A nanobody against a putative zinc protease domain

The surface covered by this nanobody had two neighbouring parts: a short helical turn running into a loop, and a stretch of β-strands on which aromatic and aliphatic side chains lay among polar ones. It belonged to a putative ATP-dependent zinc protease domain-containing protein. All structures and binding effects described here were computed rather than measured, and the predictions may be mistaken.

Target sequence: MTAKITVGWREWLSLPELGIEKVKAKIDTGARTSCIHALNIEEYEVDGEKWVKFITQPLQEDEETQVVCNAKVKKKKHVTSSGGQKELRYFIETTLHSGKYSWPIEITLTSRATMKFRMLLGRTAMENRIVVDPALSHLL

Starting nanobody: QLQLVESGGGLVQAGGSMRLSCAASGTEGYFYVGWHRQAPGKQRELVAKIANTAISYDDSVKGRFTISRDNTKNTVYLQMNSLKVEDTAVYYCAAITNDARPRRYWGQGTQVTVSS

This is the structural model for those sequences.
């Protein structure tokens, strides 16, 4: 049995395949699938495979710092938010990196312009890897 | 347009080392560049890639191959160490542009032959 990583309820993470050096994520056991703030999502094809281009703003309260991201589409599926609203979302797979830790995660794209966290880390990214201590922050 | 030219292939003994180069030229930048290989009778497979700042490798080459990038020369390298006969293939450089309509571009390929 591999020991799990203890993390706080919020952590600074990076998503280097997307070019995101630093984003603050809420570690959200109430969410199945991770999500990240994305605007101007445009679909395109490369060799018959679907990709998306989008813009994210990875820093809280900073709309001037923008990162243009490209990723292969894993799937496109309706997702129900905590408020009961259905939204068609793109799902991508990308590498999560923090300190000495790195692993692939599935993450959805949605607007979080008015939300406190630009990224949520959901249960599929945590399984067999993470224990959350709700009293702590920024352990990674 | 983006043009990719590979070089550095050839014959090498098993256990040896070789470095491949991929020189990029043209009017467009790219967010993705990678090395692929195709052995006789097999499908082309990704070996190593750089996506923005992320580097990843196929499991068969981890610890033996290193991809790197020199932005001042607009060149991507594949350092291949501890070569095995099964690494024998044509190696191709590929990149995806980061303009409004991203496209994949391929190089011509360079042969790597590993002898026992």
């Amino acid at each position: 049995m591999t020991a799990k990583i203890t993390v706080g309820w919020r952590e600074w993470l990076s998503l280097p395949e997307l070019g995101i050096e630093k984003v603050k994520a809420k570690i959200d056991t109430g969410a199945r699938t991770s999500c990240i703030h994305a605007l101007n999502i445009e679909e395109y094809e490369v060799d018959g495979e679907k990709w998306v281009k989008f813009i994210t703003q990875p820093l809280q309260e900073d709309e001037e710092t923008q990162v243009v991201c490209n990723a292969k589409v894993k799937k496109k599926k309706h997702v129900t938010s905590s408020g009961g609203q259905k939204e068609l979302r793109y799902f991508i797979e990308t590498t999560l990196h923090s300190g000495k830790y790195s692993w692939p995660i599935e993450i959805t794209l949605t607007s979080r312009a008015t939300m406190k966290f630009r990224m949520l880390l959901g249960r599929t990214a945590m399984e067999n890897r993470i224990v959350v201590d709700p009293a702590l922050s920024h352990l990674l | 347009q983006l043009q990719l030219v590979e070089s550095g292939g050839g014959l090498v003994q098993a256990g040896g080392s070789m470095r491949l180069s991929c020189a990029a030229s043209g009017t467009e930048g790219y967010f993705y560049v990678g090395w692929h290989r195709q052995a006789p009778g097999k499908q082309r497979e990704l070996v190593a890639k750089i996506a923005n700042t992320a580097i990843s490798y196929d499991d068969s080459v981890k610890g033996r191959f290193t991809i790197s990038r020199d932005n001042t020369k607009n060149t991507v390298y594949l350092q291949m160490n501890s070569l095995k006969v099964e690494d024998t293939a044509v190696y191709y450089c590929a990149a995806i542009t980061n303009d409004a309509r991203p496209r994949r571009y391929w190089g011509q390929g360079t042969q790597v032959t590993v002898s026992s």

Numbering is sequential along each chain and follows no antibody scheme. In the starting model, CDR2 covered the helical turn, with binder Ala51, Asn52 and Ala54 gathered around target Pro16, Glu17 and Gly19. Phe31 of CDR1 rested on target Trp51 and Asn70. CDR3 lay across the strands, reaching target Tyr44, Val46, Trp51 and Lys53, and its Arg104 formed a salt bridge with target Asp47. Each candidate carried one substitution in the parent sequence, meaning the best design up to that point.

The first candidate, T53G in CDR2, underperformed the parent sequence by a wide margin in silico. Binder Thr53 had only grazed target Pro16, yet with glycine the nanobody could not be placed reliably. So small a contact hardly explains the loss, although glycine may have made the loop too flexible.

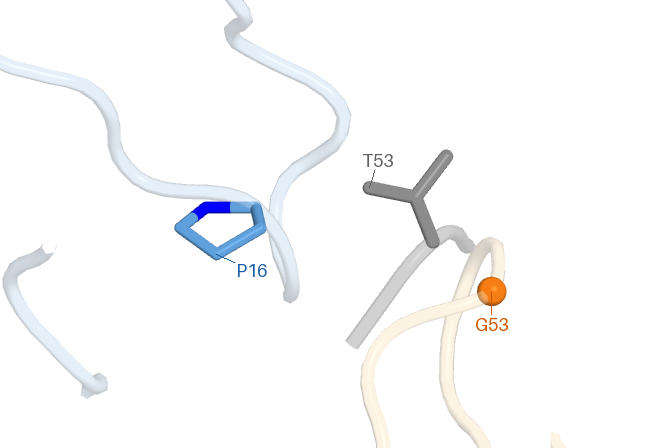
T53G beside target Pro16, with the old side chain in gray, the new one in orange and target residues in blue. Here and below, any dashes link polar atoms that lie close in one sampled model; the text goes by what most predictions agree on, which may be fewer bonds.

N52D, one position earlier, also underperformed heavily in silico. Binder Asn52 had hydrogen-bonded to the backbone of target Glu17 and leaned on Gly19, whereas the aspartate candidate gave no dependable binding geometry. Aspartate has nearly the same shape, but it cannot donate a side-chain hydrogen bond, and its negative charge was probably unwelcome near Glu17.

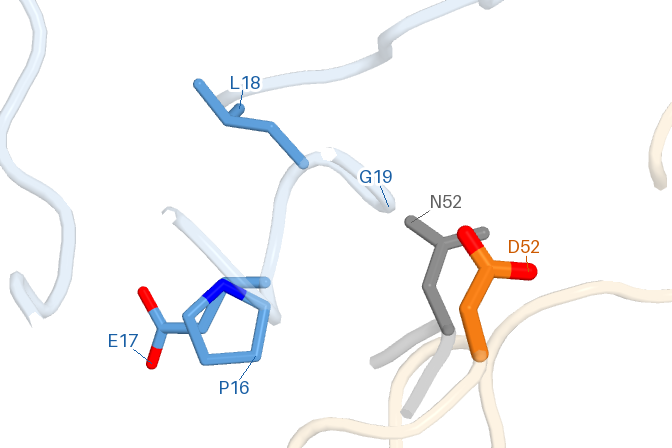
N52D laid onto the earlier design's pose, with target Pro16, Glu17, Leu18 and Gly19.

T53M outperformed the parent sequence in silico and was carried forward. Where threonine had just reached target Pro16, methionine lay along Pro16, Gly19, Ile20 and Glu21, and a hydrogen bond joined its backbone to that of Pro16. A long, flexible, nonpolar side chain can follow an uneven surface, which plausibly let it cover both the helical turn and the loop beyond.

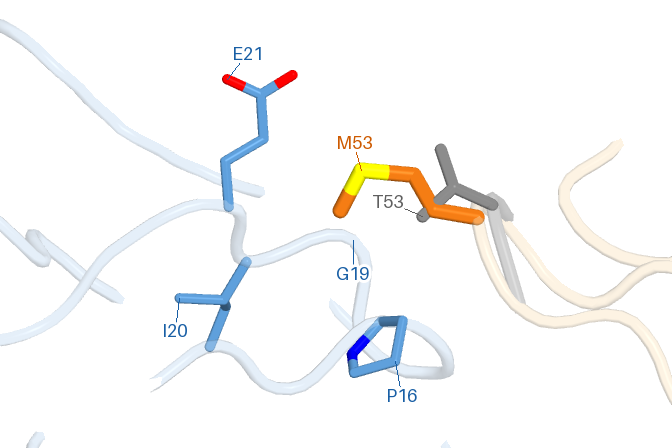
T53M with target Pro16, Gly19, Ile20 and Glu21.

On this new background, N52V underperformed in silico. Valine still touched target Glu17 and Gly19, and binder Ala51 settled against Glu17, but the hydrogen bond to the Glu17 backbone and a contact with target Leu18 were gone. The likely cost was giving up a polar anchor with nothing comparable to replace it.

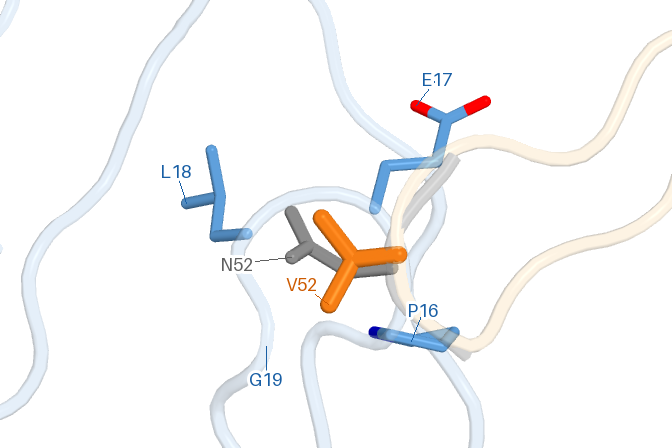
N52V with target Pro16, Glu17, Leu18 and Gly19.

In CDR3, D99G performed about level with the parent sequence in silico and was not kept. Binder residue 99 hydrogen-bonded to target Lys53 through its backbone, which glycine could do as well, so the aspartate side chain seemed to add little. The neighbouring bond from binder Asn98 to target Asn70 disappeared without an evident penalty.

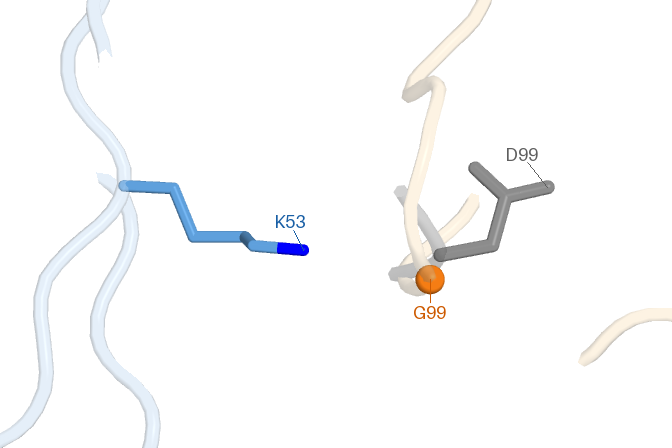
D99G beside target Lys53.

The I96F candidate markedly underperformed in silico. Phenylalanine sat against target Val46 and Trp51, just as the CDR3 isoleucine had, and the bond from binder Asn98 to target Asn70 was lost. Since D99G had shed that bond harmlessly, the contacts alone did not account for the drop. The larger, flat ring may have fitted this hydrophobic patch less well than a compact, branched chain.

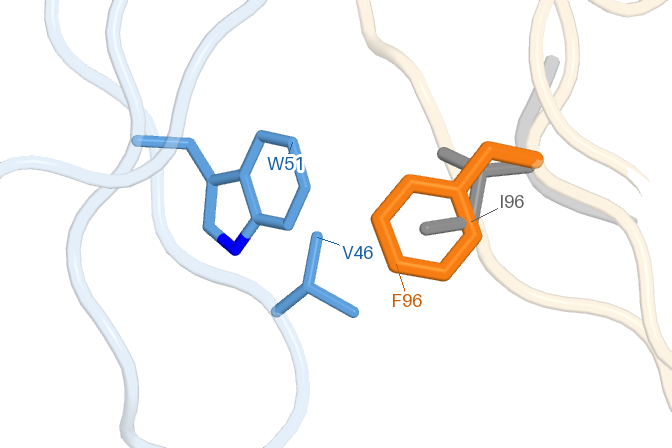
I96F with target Val46 and Trp51.

With N98Y, the nanobody again underperformed severely in silico. Binder Asn98 had hydrogen-bonded to target Asn70, while tyrosine merely brushed target Lys53. The backbone bond from binder Asp99 to that lysine also went, suggesting that the bulky ring disturbed this stretch of CDR3.

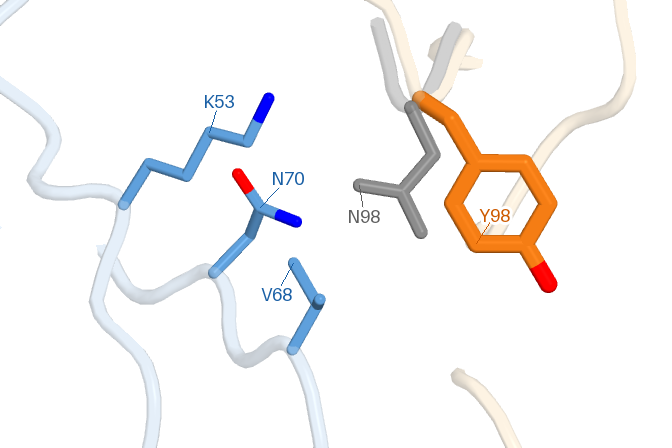
N98Y with target Lys53, Val68 and Asn70.

N98L likewise underperformed the parent sequence by a long way in silico. Leucine, much closer to asparagine in size, made only glancing contact with target Lys53 and Asn70 and offered no hydrogen bond. Taken with tyrosine, this pointed to a preference for a small polar residue. Placing a largely hydrophobic group beside those polar target side chains may have cost more than the missing bond itself.

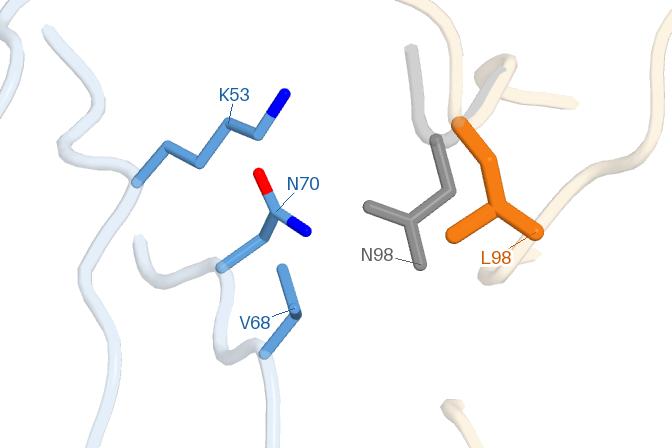
N98L with target Lys53, Val68 and Asn70.

Back in CDR2, M53K underperformed in silico. The binder's new lysine kept the backbone bond to target Pro16 and formed a salt bridge with Glu21, but gave up methionine's close fit against Pro16, Gly19 and Ile20. Surface ion pairs compete with water, and this one apparently did not repay the lost nonpolar contact.

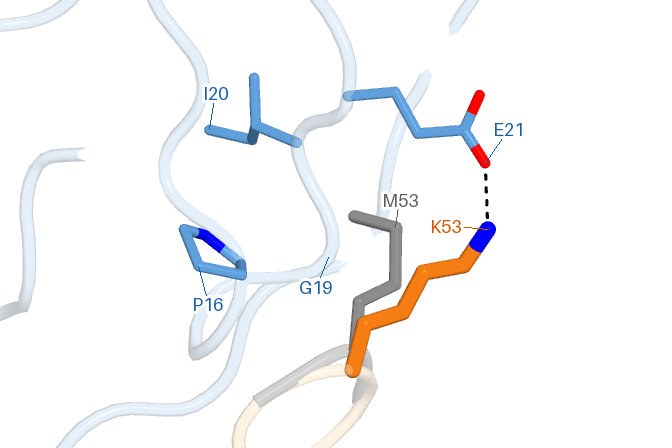
M53K with target Pro16, Gly19, Ile20 and Glu21.

A54F outperformed in silico and joined T53M in the parent sequence. Like alanine, the CDR2 phenylalanine lay against target Pro16 and Glu17, but its ring also reached Thr95 on a target strand. A salt bridge appeared between binder Lys49 and target Glu17 as well. The broader coverage was a plausible source of the gain, perhaps helped by that ion pair.

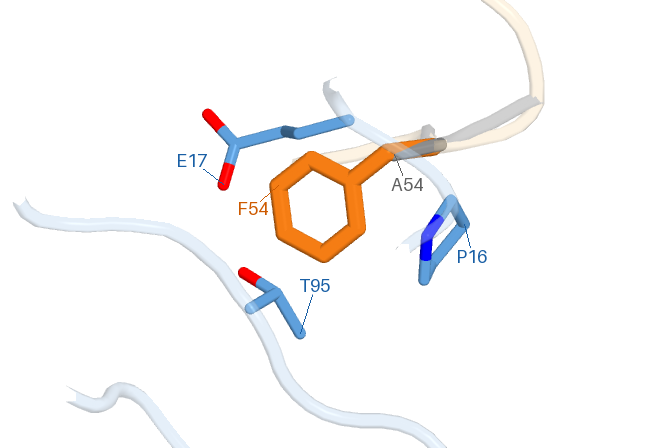
A54F with target Pro16, Glu17 and Thr95.

Changing the same position again, F54N gave a candidate that underperformed in silico. Asparagine stayed on target Pro16 and Glu17 and added a hydrogen bond to Glu17, while binder Ile96 picked up contact with target Val46. However, the reach to Thr95 and the salt bridge from binder Lys49 were both lost. A broad aromatic surface seemed to be worth more here than an added polar bond.

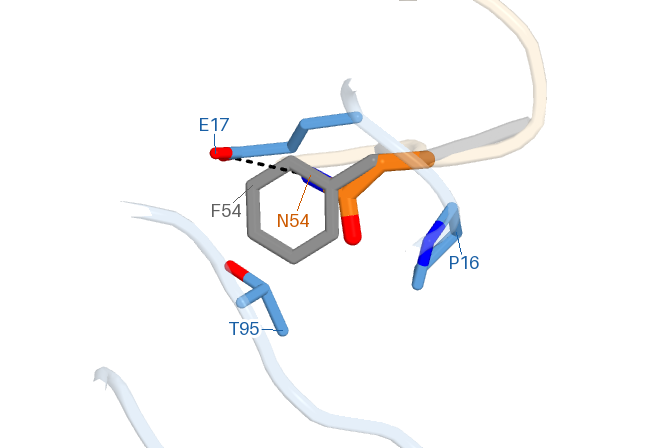
F54N with target Pro16, Glu17 and Thr95.

A100V, in CDR3, underperformed the parent sequence in silico. Alanine and valine each only skimmed target Lys53, so the direct contacts offered no explanation. The bond from binder Asn98 to target Asn70 was lost, possibly a sign that the β-branched residue had altered the loop's shape.

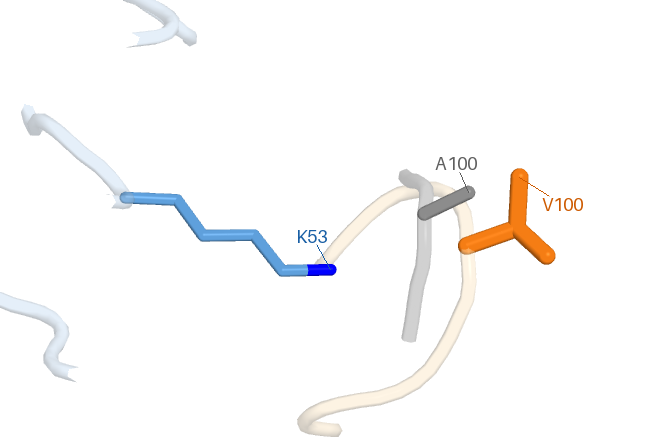
A100V beside target Lys53.

D99G, now in the presence of binder Phe54, roughly matched the parent sequence in silico and was left behind. The backbone bond to target Lys53 persisted, binder Asn98 again let go of target Asn70, and binder Ile96 gained contact with target Val46. As before, the acidic side chain looked dispensable.

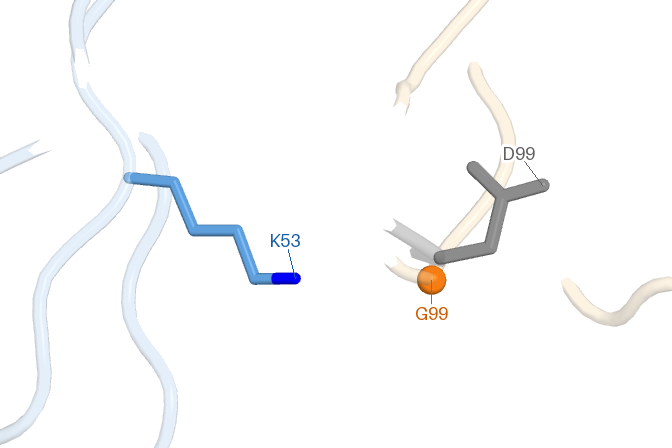
D99G in the Phe54 background, beside target Lys53.

D99Y underperformed sharply in silico. Tyrosine preserved the backbone bond to target Lys53 and lost the link between binder Asn98 and target Asn70, just as glycine had, so these contacts did not distinguish the outcomes. One inference is that the loop could do without a side chain here but could not accommodate a large ring.

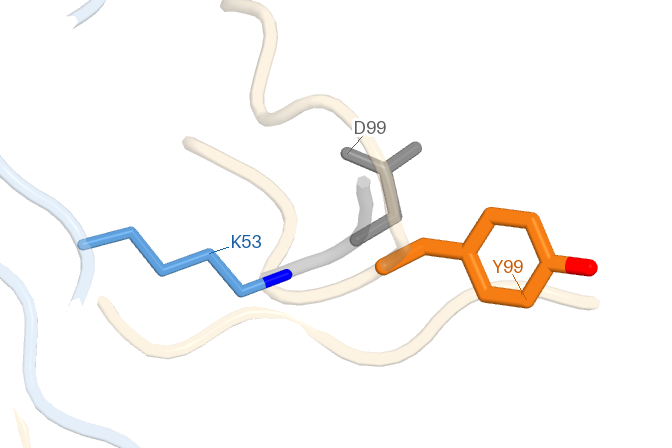
D99Y beside target Lys53.

Further along CDR3, P102W also underperformed drastically in silico. Binder Pro102 had nestled against target Tyr44 and Lys53, and with tryptophan the model found no convincing arrangement of the complex. Proline both restrains a backbone and sits well against an aromatic ring. The substitution may have removed that restraint while adding more bulk than the site could take.

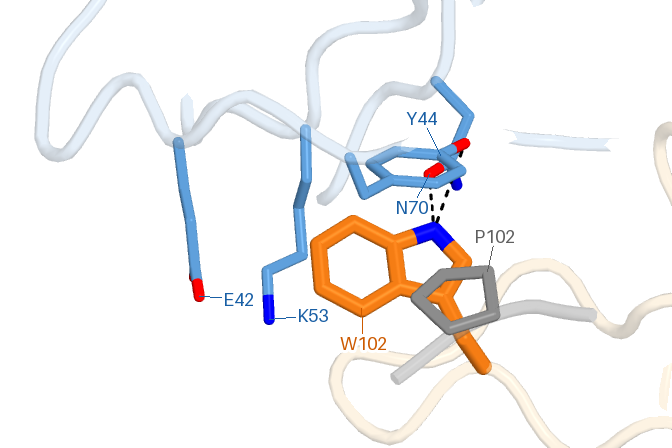
P102W with target Glu42, Tyr44, Lys53 and Asn70.

The A51V candidate outperformed in silico and became the parent sequence, retaining T53M and A54F. Binder Ala51 in CDR2 had been only in marginal contact with target Pro16 and Glu17, whereas valine rested firmly against Glu17, probably filling a small gap. Binder Ile96 also regained target Val46. The gain came despite the loss of the salt bridge from binder Lys49 and of the contact between binder Asn52 and target Leu18, which suggested that neither was essential.

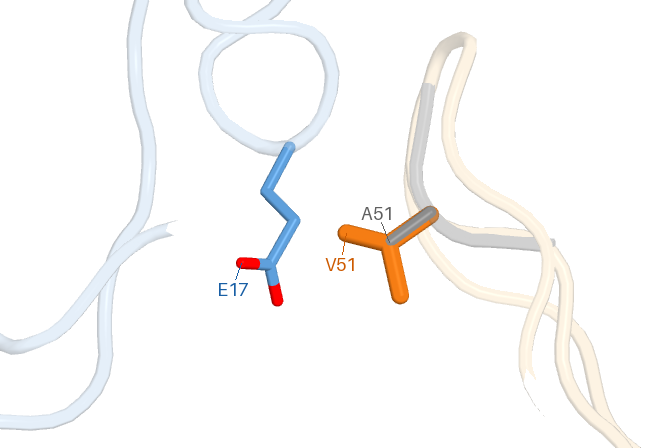
A51V beside target Glu17.

Made in this background, D99G once more came out about even in silico, and aspartate stayed. Glycine held the backbone bond to target Lys53, although binder Asn98 lost its hydrogen bonds to target Lys53 and Asn70, and binder Pro102 no longer lay against that lysine. That these changes made so little difference argued against reading every modelled contact as important.

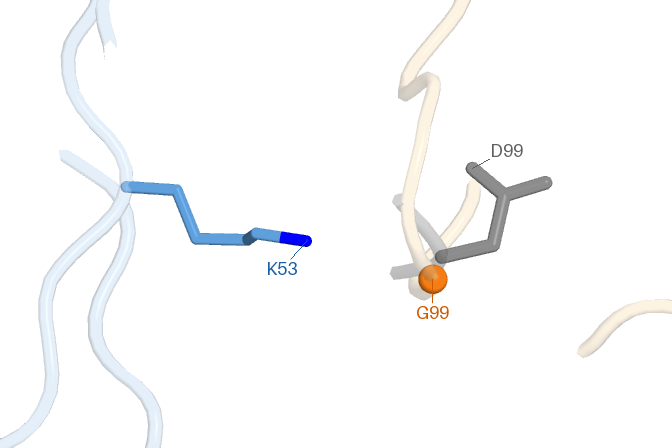
D99G in the background containing binder Val51, beside target Lys53.

N52Y performed on a par with the parent sequence in silico and was not adopted. Tyrosine gave up the bond to the target Glu17 backbone, but lay against Leu18 and Gly19 and reached across to hydrogen-bond with the backbone of target Val68 and Asn70, and with the Asn70 side chain. These new polar anchors presumably offset the old one, a compensation that valine could not provide.

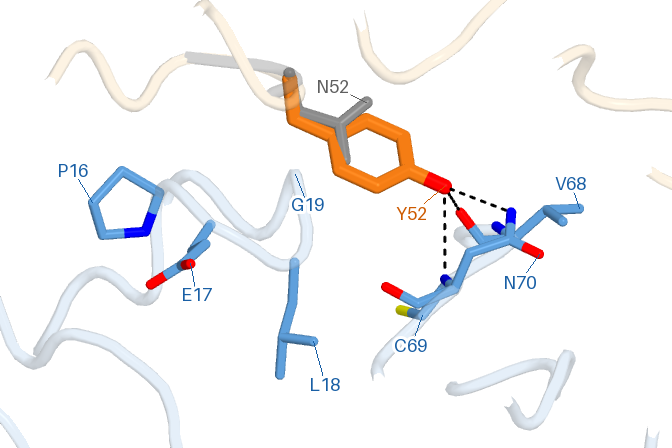
N52Y with target Pro16 through Gly19 and Val68 through Asn70.

The best design overall was A51V+T53M+A54F, which far outperformed the starting nanobody in silico and had a confidently predicted interface.

Final nanobody: QLQLVESGGGLVQAGGSMRLSCAASGTEGYFYVGWHRQAPGKQRELVAKIVNMFISYDDSVKGRFTISRDNTKNTVYLQMNSLKVEDTAVYYCAAITNDARPRRYWGQGTQVTVSS

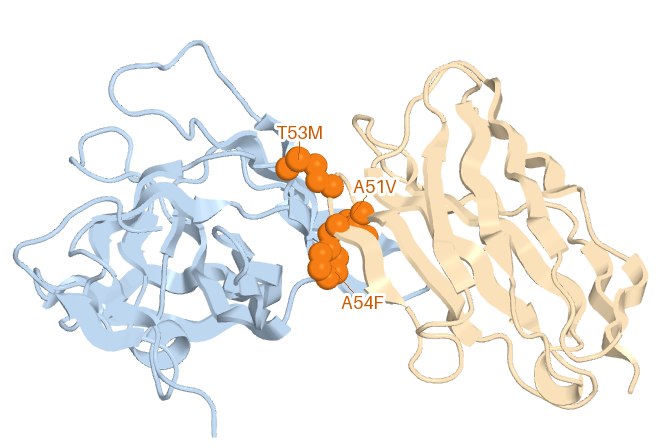
The final complex, with the target in pale blue, the nanobody in pale orange and the side chains that differ from the start as orange spheres.

Against this target, the predictions favored fuller nonpolar coverage of the helical turn and its surroundings by CDR2. That meant a compact valine at binder position 51 against target Glu17, a long uncharged methionine at 53 along target Pro16 and Gly19 to Glu21, and an aromatic ring at 54 extending to target Thr95. Binder position 52 did best with a neutral side chain able to hydrogen-bond to the target backbone, either asparagine or tyrosine. Aspartate or valine at 52, glycine or lysine at 53, and asparagine at 54 were disfavored.

Over the strands, the predictions favored keeping CDR3 as it began: binder Ile96 on target Val46 and Trp51, a small polar Asn98 beside target Lys53 and Asn70, a small Ala100, and Pro102 against target Tyr44. Binder position 99 contributed through its backbone and accepted aspartate or glycine. Binder Phe31 on target Trp51 and Asn70, and binder Arg104 paired with target Asp47, completed the modelled interface, though neither was varied. The changes to avoid in CDR3 were leucine at 98, valine at 100, and large aromatic side chains at 96, 98, 99 or 102.